Side-chain requirements for a minibinder against the myosin-M DH domain

The target was the DH domain of the myosin-M heavy chain from Dictyostelium discoideum: FRIKIINELIETERDYVRDLNIVVEVFLNPIREKQLLSAKDINSLFSNIEILFSINMNVLKALEKDKDPLCENISVGQTFLDMSHYLKMYTTYCSNQQNALKILEEEKIKNQPFREYLEFCMNDSVCRGLPLNSFIIKPVQRICKYPLLIKETIKFTPNDHPDKPALEEVDKKISDIVQSINEA

The starting design was a minibinder of 72 residues: QSLEEIIPEFRRYLKRRFRGGEGVSDEMLKQIIDVFSDGDDEEFKKFLQKLLKMMEEGPKEYKSFFREIKKQ

Predicted complex (target, then binder):
């Protein structure tokens, strides 16, 4: 069960980082380059998502490096513990989410070039038929999933496993982040 | 490198990355400072140095990294 849960964490992290890259490369960068939104509206809509992409790219790189059988992945807990300070950046993104959704709906109504670009993107197969709305909620969903996956990993990790202390510490730290997001 | 040196370097990076209206890069820096709020200057310096490195390297490495993953 431990290996199965860790494989799920890694596979879903790959999917999540891919989706963050889609937000940055398919939406954010072209919207900025085409000047479809003001700099203020870009910041309101996307917040710090580029920072989150870089953080999670680093999480994924660490997880993939330790997956090698010769470098047994005993460091899943340590990986998330090392990144836990940076994961606090999710509080900024999540606290802005209602504002981001409001800006998105307003600009879709009043800004025809922006609306047309979003329709073009949704028809692109890379977006899998999903609108920008579906992508920008993914960081909120992801940060909420980590405590669940970490708790399941702890449940099936032997008490004498070298990574167990790090797993338990990171469970507390990430659960505190999620709680602070829910209470805001 | 001191905290007084890394903060201006980080601000310049944000300014280049988030090219736009006035104050966007400063607002982003303030948010990062607010998030970190509970460490001393040395811990904050290390935090900013690593964050800057991740932001510079991550986007550059994406394509090649995912190509290698798909080969597995």
């Amino acid at each position: 069960f431990r290996i199965k849960i860790i494989n799920e964490l890694i596979e879903t992290e790959r999917d999540y980082v891919r989706d963050l890259n889609i937000v940055v490369e398919v939406f954010l960068n072209p919207i900025r380059e085409k000047q479809l939104l003001s700099a203020k509206d870009i910041n309101s809509l996307f917040s710090n998502i580029e920072i989150l992409f870089s953080i999670n790219m680093n999480v994924l790189k660490a997880l993939e490096k330790d997956k090698d059988p010769l470098c047994e992945n005993i460091s899943v807990g340590q990986t998330f513990l090392d990144m836990s300070h940076y994961l606090k950046m999710y509080t900024t993104y999540c606290s802005n989410q209602q504002n981001a959704l409001k800006i998105l709906e307003e600009e879709k109504i009043k800004n025809q070039p922006f609306r047309e670009y979003l329709e073009f993107c949704m028809n692109d197969s890379v977006c899998r038929g999903l609108p920008l709305n579906s992508f920008i909620i993914k960081p909120v969903q992801r940060i909420c999933k980590y405590p669940l996956l970490i708790k399941e990993t702890i449940k099936f990790t032997p008490n004498d496993h070298p990574d167990k202390p790090a797993l338990e510490e990171v469970d507390k730290k990430i659960s505190d982040i999620v709680q602070s997001i829910n209470e805001a | 490198q001191s905290l007084e040196e890394i903060i201006p370097e980080f601000r310049r990076y944000l300014k280049r990355r988030f090219r736009g209206g006035e104050g966007v890069s400063d607002e982003m820096l303030k948010q990062i400072i607010d998030v970190f709020s509970d460490g001393d200057d040395e811990e904050f310096k290390k935090f900013l140095q690593k964050l800057l490195k991740m932001m510079e390297e991550g986007p550059k490495e994406y394509k090649s990294f995912f190509r290698e993953i798909k080969k597995q």

The site was a largely helical surface with exposed hydrophobic residues among charged ones. Binder helix 2 lay against target I51, K88, M89 and T92, while helix 3 ran from target Y86 past F53 and M57 to R14 and E64. Helix 1 contributed a salt bridge from binder R17 to target E50.

All structures and changes in binding described here were computed, and none was checked by experiment. Each mutant was made by substituting binder residues in the running best, initially the starting design.

1. With I32V, F66L and Q72N, predicted affinity fell sharply. The shorter V32 in helix 2 kept target M89 but lost I51, and L66 in helix 3 gave up the phenylalanine's packing on target R14, V17 and L60. The terminal residue had hardly been engaged, so lost hydrophobic packing was the likelier cause.

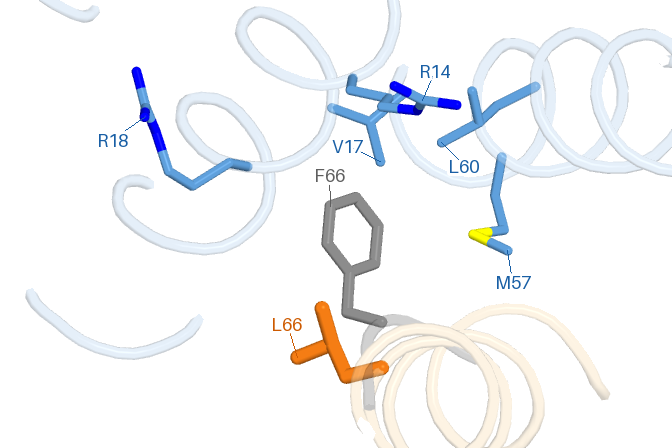
F66L beside target R14, V17 and L60, with the old side chain gray, the new one orange and target residues blue. Throughout, dashed lines are the polar contacts of just the one model drawn; a bond that most other predictions lack is treated as absent in the text.

2. The mutant V24E, M28R, G39L ranked worse. In helix 2, E24 left target N43 for a salt bridge with R32, but also approached the like-charged E50. Binder R28 gained hydrogen bonds to target N43 and S47 while losing I51, and loop residue L39 only grazed target H85. The polar gains may not have repaid the lost packing.

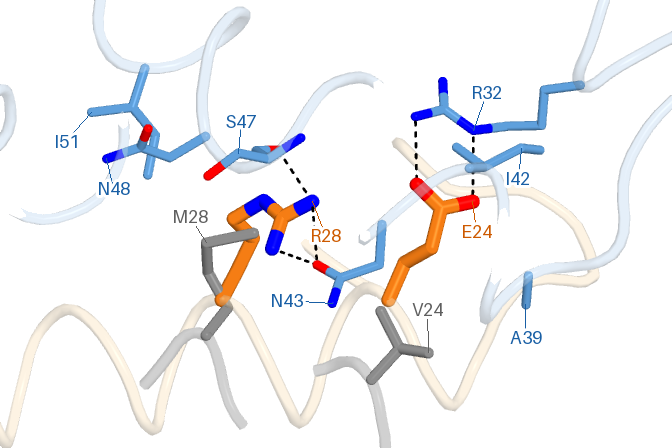
M28R and V24E among target R32, N43, S47 and I51.

3. Predicted affinity decreased with G20L, G21M and F66E. In the loop after helix 1, L20 reached target E50 and M21 added little, while binder R17 lost its salt bridge. E66 retained none of the aromatic ring's contacts. These losses, or the removal of flexible glycines, could have contributed.

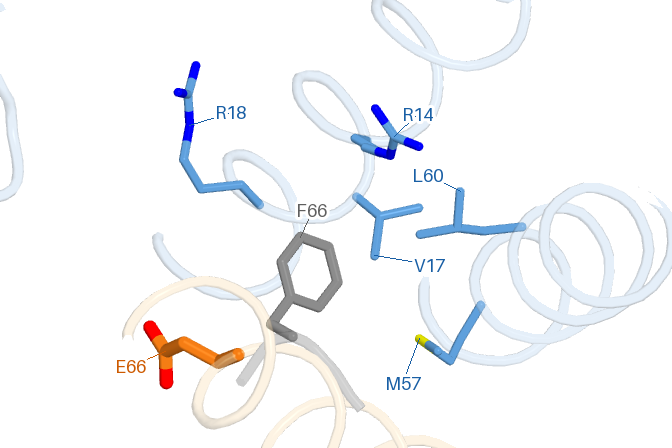
F66E near target R14, V17 and L60.

4. F36Y, G58A and F66Q left predicted affinity essentially unchanged. Q66 had no stable partner, but Y36 in helix 2 settled against target H85, and the added methyl of A58 in helix 3 met target F53, S54 and M57. Either the new packing compensated, or the contacts of binder F66 mattered little in this arrangement.

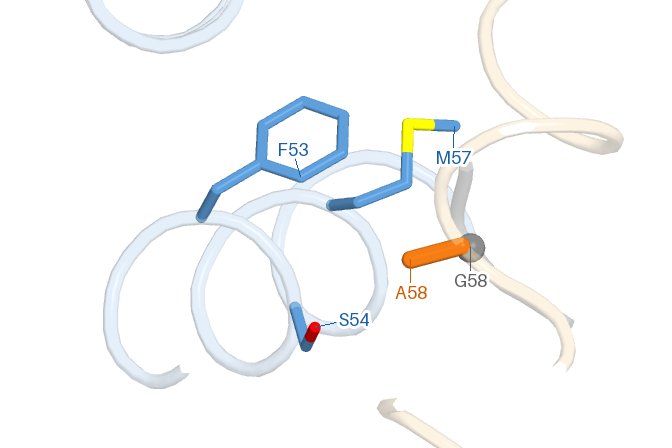
G58A facing target F53, S54 and M57.

5. Combining V35Y, F47L and M55K gave a mutant that ranked far worse. Previously, V35 in helix 2 had rested on target K88 and M89, while in helix 3 F47 had met target H85 and Y86, and M55 target I51 and S54. The mutant could not be placed reliably, so crowding by tyrosine and burial of the lysine charge remained conjectures.

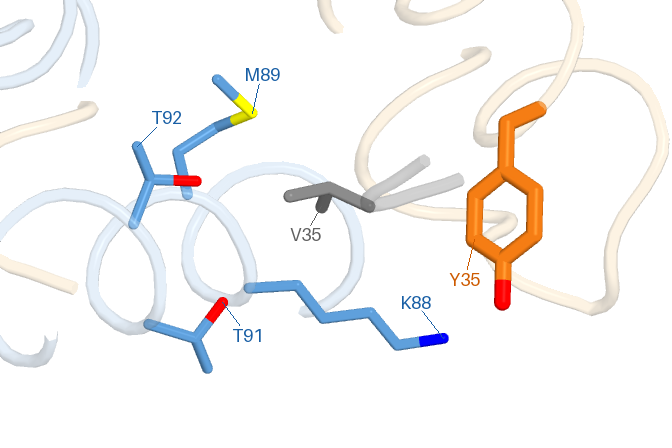
V35Y superimposed on the earlier pose, near target K88, M89 and T92.

6. Predicted affinity fell with P59A, F65Y and F66M, all in helix 3. The Y65 hydroxyl formed a hydrogen bond to target E64, but A59 scarcely reached target F53, M66 disengaged, and binder I69 lost target R14 and E64. Thinner packing along the helix probably outweighed the new bond.

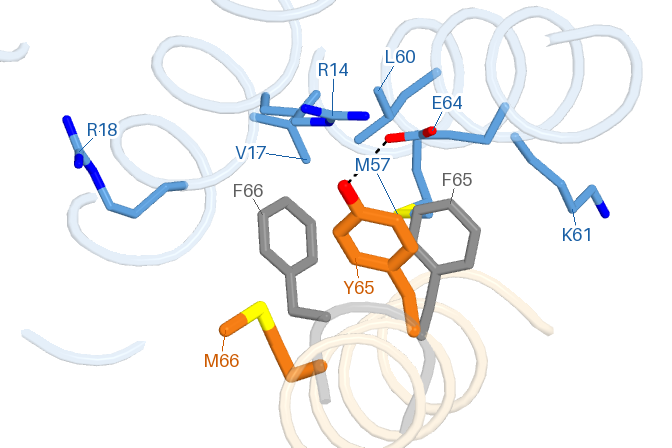
F65Y and F66M with target R14, M57, L60 and E64.

7. M54H, Y62V and F65W brought a large decrease in predicted affinity. The original residues had formed much of the binding face of helix 3: M54 against target I55, N58, M83 and Y86, Y62 against target V17, N21 and F53, and F65 around target M57 and L60. Polar histidine may have suited the methionine's niche poorly, but no dependable model of the complex was available to separate the effects.

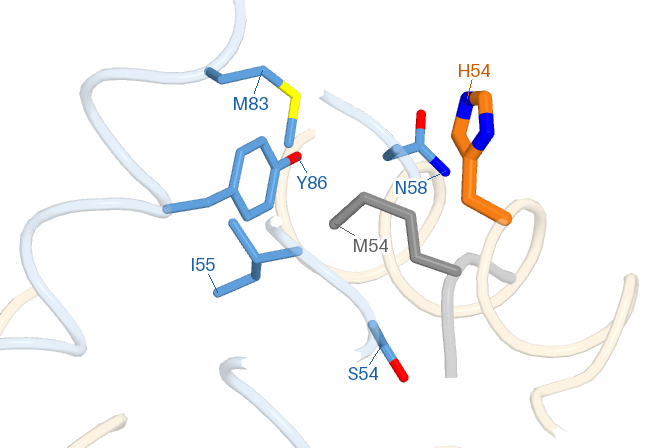
M54H overlaid on the earlier pose, among target I55, N58, M83 and Y86.

8. The combination of R19K, Y62R and F65Y ranked worse. Loop position 19 stayed off the target. Binder R62 formed salt bridges with target E25 and E50, and Y65 moved toward target V17, R18 and N21, suggesting a shift of helix 3. The price may have been paid elsewhere, as binder M28 lost target I51, binder P59 lost target F53, and binder F47 lost its backbone hydrogen bond to target Y86.

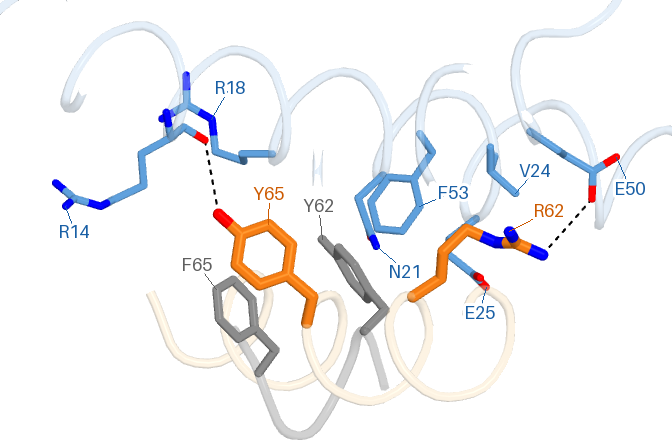
Y62R and F65Y near target R18, N21, E25 and E50, with the old binder superimposed on the new pose.

9. With G39L, F47K and Y62S, predicted affinity rose, and this mutant became the running best. Loop residue L39 packed against target H85, which K47 no longer touched, although the lysine kept the packing and backbone hydrogen bond to target Y86. S62 gave up target V17 but hydrogen-bonded to N21 and E25, and binder F65 moved from target L60 to V17 and R18. A small hydroxyl side chain plausibly let helix 3 settle against this polar patch, though its contribution was not isolated.

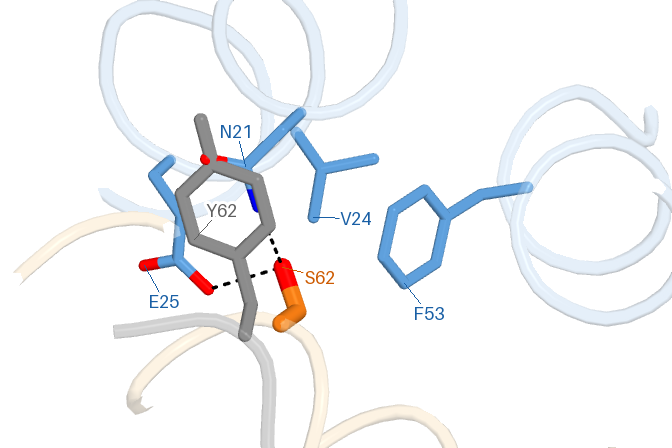
Y62S beside target N21, E25 and F53, with the old binder overlaid on the new pose.

10. Predicted affinity fell steeply with M55Y, E61L and K63L in helix 3. Y55 still met target I51, but L61 could not maintain the salt bridge to target K61, and L63 set a nonpolar group against target E25. Binder R17 also lost its salt bridge. Poorer charge pairing and the tyrosine's bulk were both possible causes.

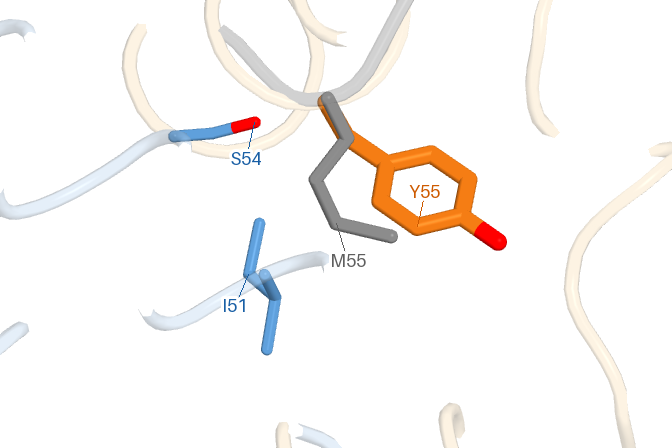
M55Y next to target I51 and S54.

11. The mutant carrying V24E, F65V and I69F ranked far worse. E24 kept target N43 and added K40. In helix 3, however, V65 lost nearly all the ring's packing on target V17, R18, N21 and M57, while F69 left target R18 and N21 and merely brushed D124 and V126. Loosening of this end of the helix seemed the likeliest explanation.

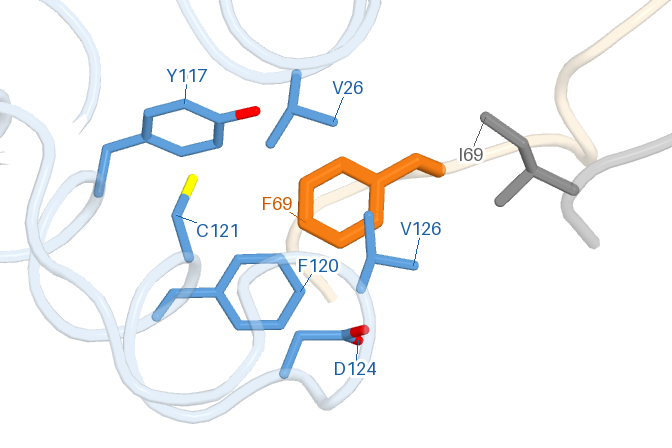
I69F near target V26, D124 and V126, with the old binder placed on the new pose.

12. K47N, M55R and S62D greatly decreased predicted affinity. The replaced helix 3 residues had contacted target Y86, I51 and the N21/E25 patch, respectively. No trustworthy binding mode emerged, but aspartate might have been repelled by target E25, and arginine might have been a poor partner for the nonpolar I51.

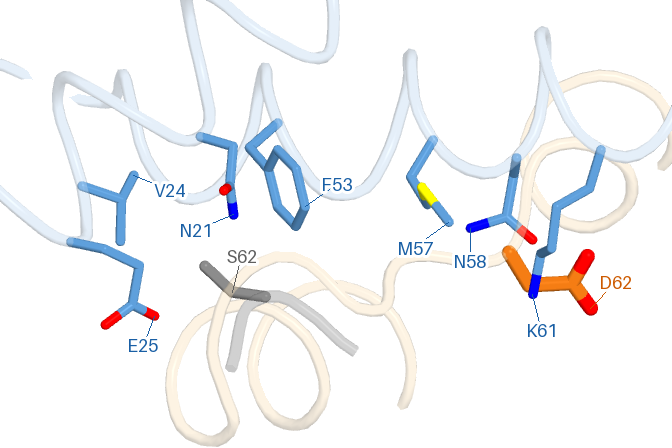
S62D superimposed on the earlier pose, beside target N21, E25 and F53.

13. A large fall in predicted affinity followed Q31Y, L39A and F66L. In helix 2, Y31 kept target T92 and added M89 and a hydrogen bond to the K88 backbone. Binder A39, however, no longer reached target H85, and L66 lost target N21 and V26, keeping only E25. Shrinking these side chains may have cost more than the tyrosine supplied.

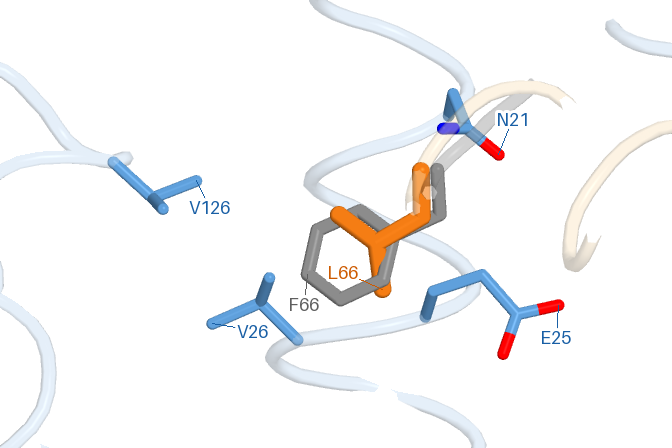
F66L with target N21, E25 and V26.

14. Predicted affinity increased with R17M, V24E and F66Y, which were carried into the running best. In helix 1, M17 traded the salt bridge for packing on target E50 and I51 and a backbone hydrogen bond to R32, while its neighbor F18 engaged target N43. E24 stayed on target N43, and Y66 preserved most of the phenylalanine's contacts. The gains pointed to better seating of helix 1, without establishing which substitution was responsible.

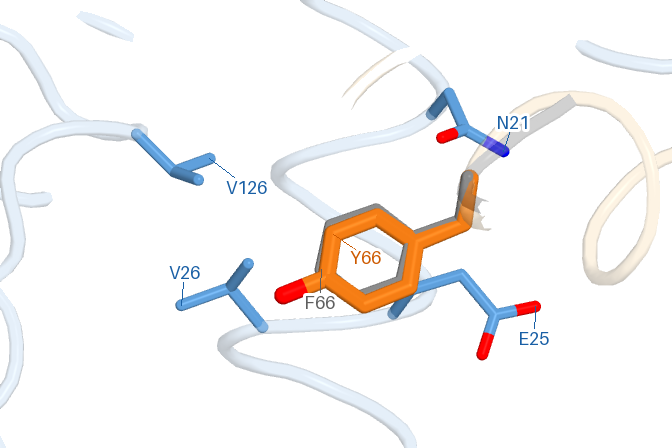
F66Y with target N21, E25 and V26.

15. M28R, F65T and K70R together ranked worse. R28 again exchanged target I51 for hydrogen bonds to N43 and S47. T65 hydrogen-bonded to target N21 but could not cover V17, R18 and M57. A new salt bridge from R70, late in helix 3, to target D124 apparently failed to offset the lost packing.

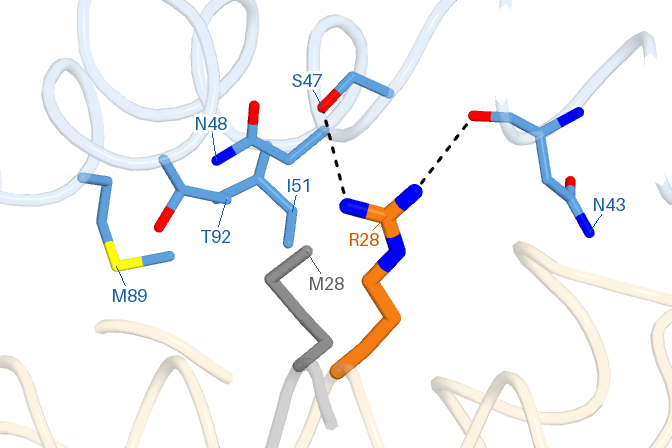
M28R among target N43, S47, N48 and I51.

16. With K47P, L51M and E61S in helix 3, predicted affinity decreased. P47 and M51 both kept their hold on target Y86, and the methionine also reached M89. The clearest loss was the salt bridge from binder E61 to target K61, although proline may also have strained the helix.

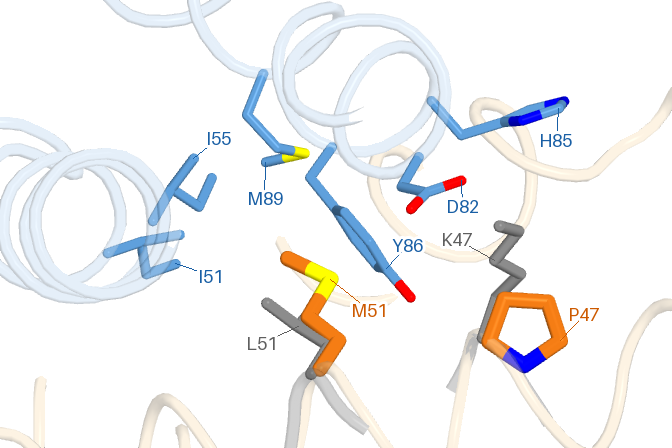
L51M and K47P around target H85, Y86 and M89.

17. Predicted affinity fell for M17Y, F36L and K63L. Y17 kept only target E50, and binder F18 came away from target N43, suggesting that a rigid ring fitted less well than methionine. In addition, L36 lost target Y86, and L63 removed a salt bridge to target E25. Any of these changes could have contributed.

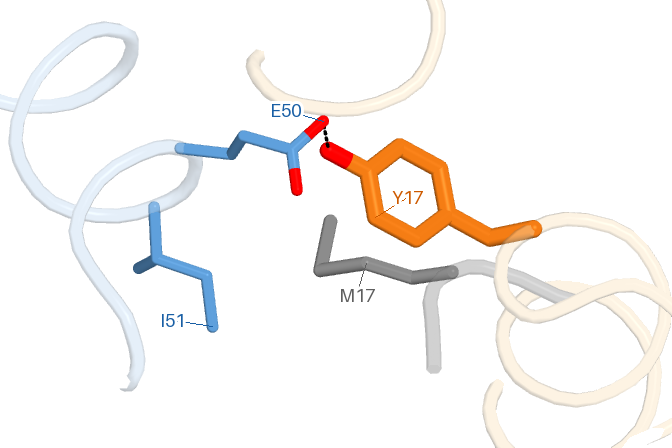
M17Y beside target E50 and I51.

18. The mutant R16K, E24L, K50R ranked worse. Position 16 in helix 1 remained outside the interface, and R50 in helix 3 lay on target Y86 as lysine had. L24 lost target N43, and binder M17 and F18 lost their backbone hydrogen bonds to the target. Glutamate at position 24 may therefore have helped to position the end of helix 1 in this background.

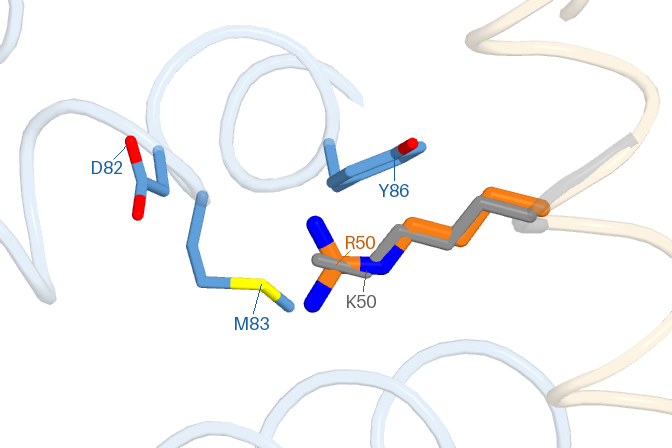
K50R near target D82, M83 and Y86.

The best design overall was mutant 14, which carried R17M, V24E, G39L, F47K, Y62S and F66Y. It ranked far better than the start, and its interface was predicted with confidence.

Its sequence was: QSLEEIIPEFRRYLKRMFRGGEGESDEMLKQIIDVFSDLDDEEFKKKLQKLLKMMEEGPKESKSFYREIKKQ

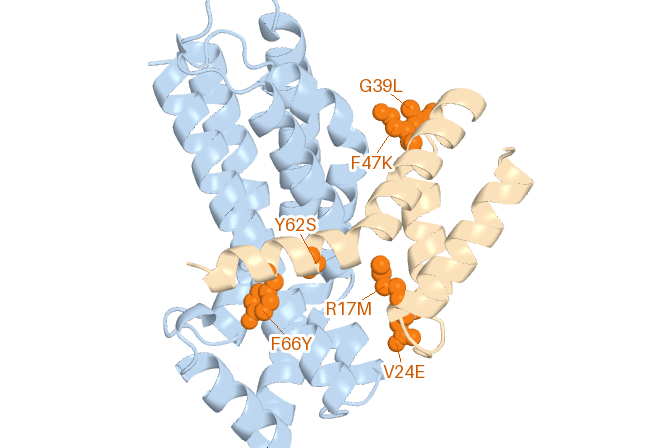
The final complex, with the target pale blue, the binder pale orange and side chains that differ from the start as orange spheres.

Because substitutions were made in groups, the preferences at single positions remained inferences. The predictions favored a hydrophobic center, with binder M28, I32, V35, F36, L39, L51, M54 and M55 covering the surface around target I51, H85, Y86 and M89. Along helix 3, they favored a small hydrogen-bonding serine at position 62, facing target N21 and E25, followed by phenylalanine at 65, an aromatic ring at 66 and isoleucine at 69. At the other end, flexible M17 accompanied by E24 suited the surface around target N43, E50 and I51. Binder D38, E61 and K63 supplied complementary charges for target K88, K61 and E25, respectively.

The predictions disfavored mutants that placed charged residues at binder positions 28 or 55, shrank F65, or removed the charge of E61 or K63. New hydrogen bonds and salt bridges seldom improved the ranking when they displaced hydrophobic packing, and the favored designs added polar contacts while keeping the hydrophobic center largely intact.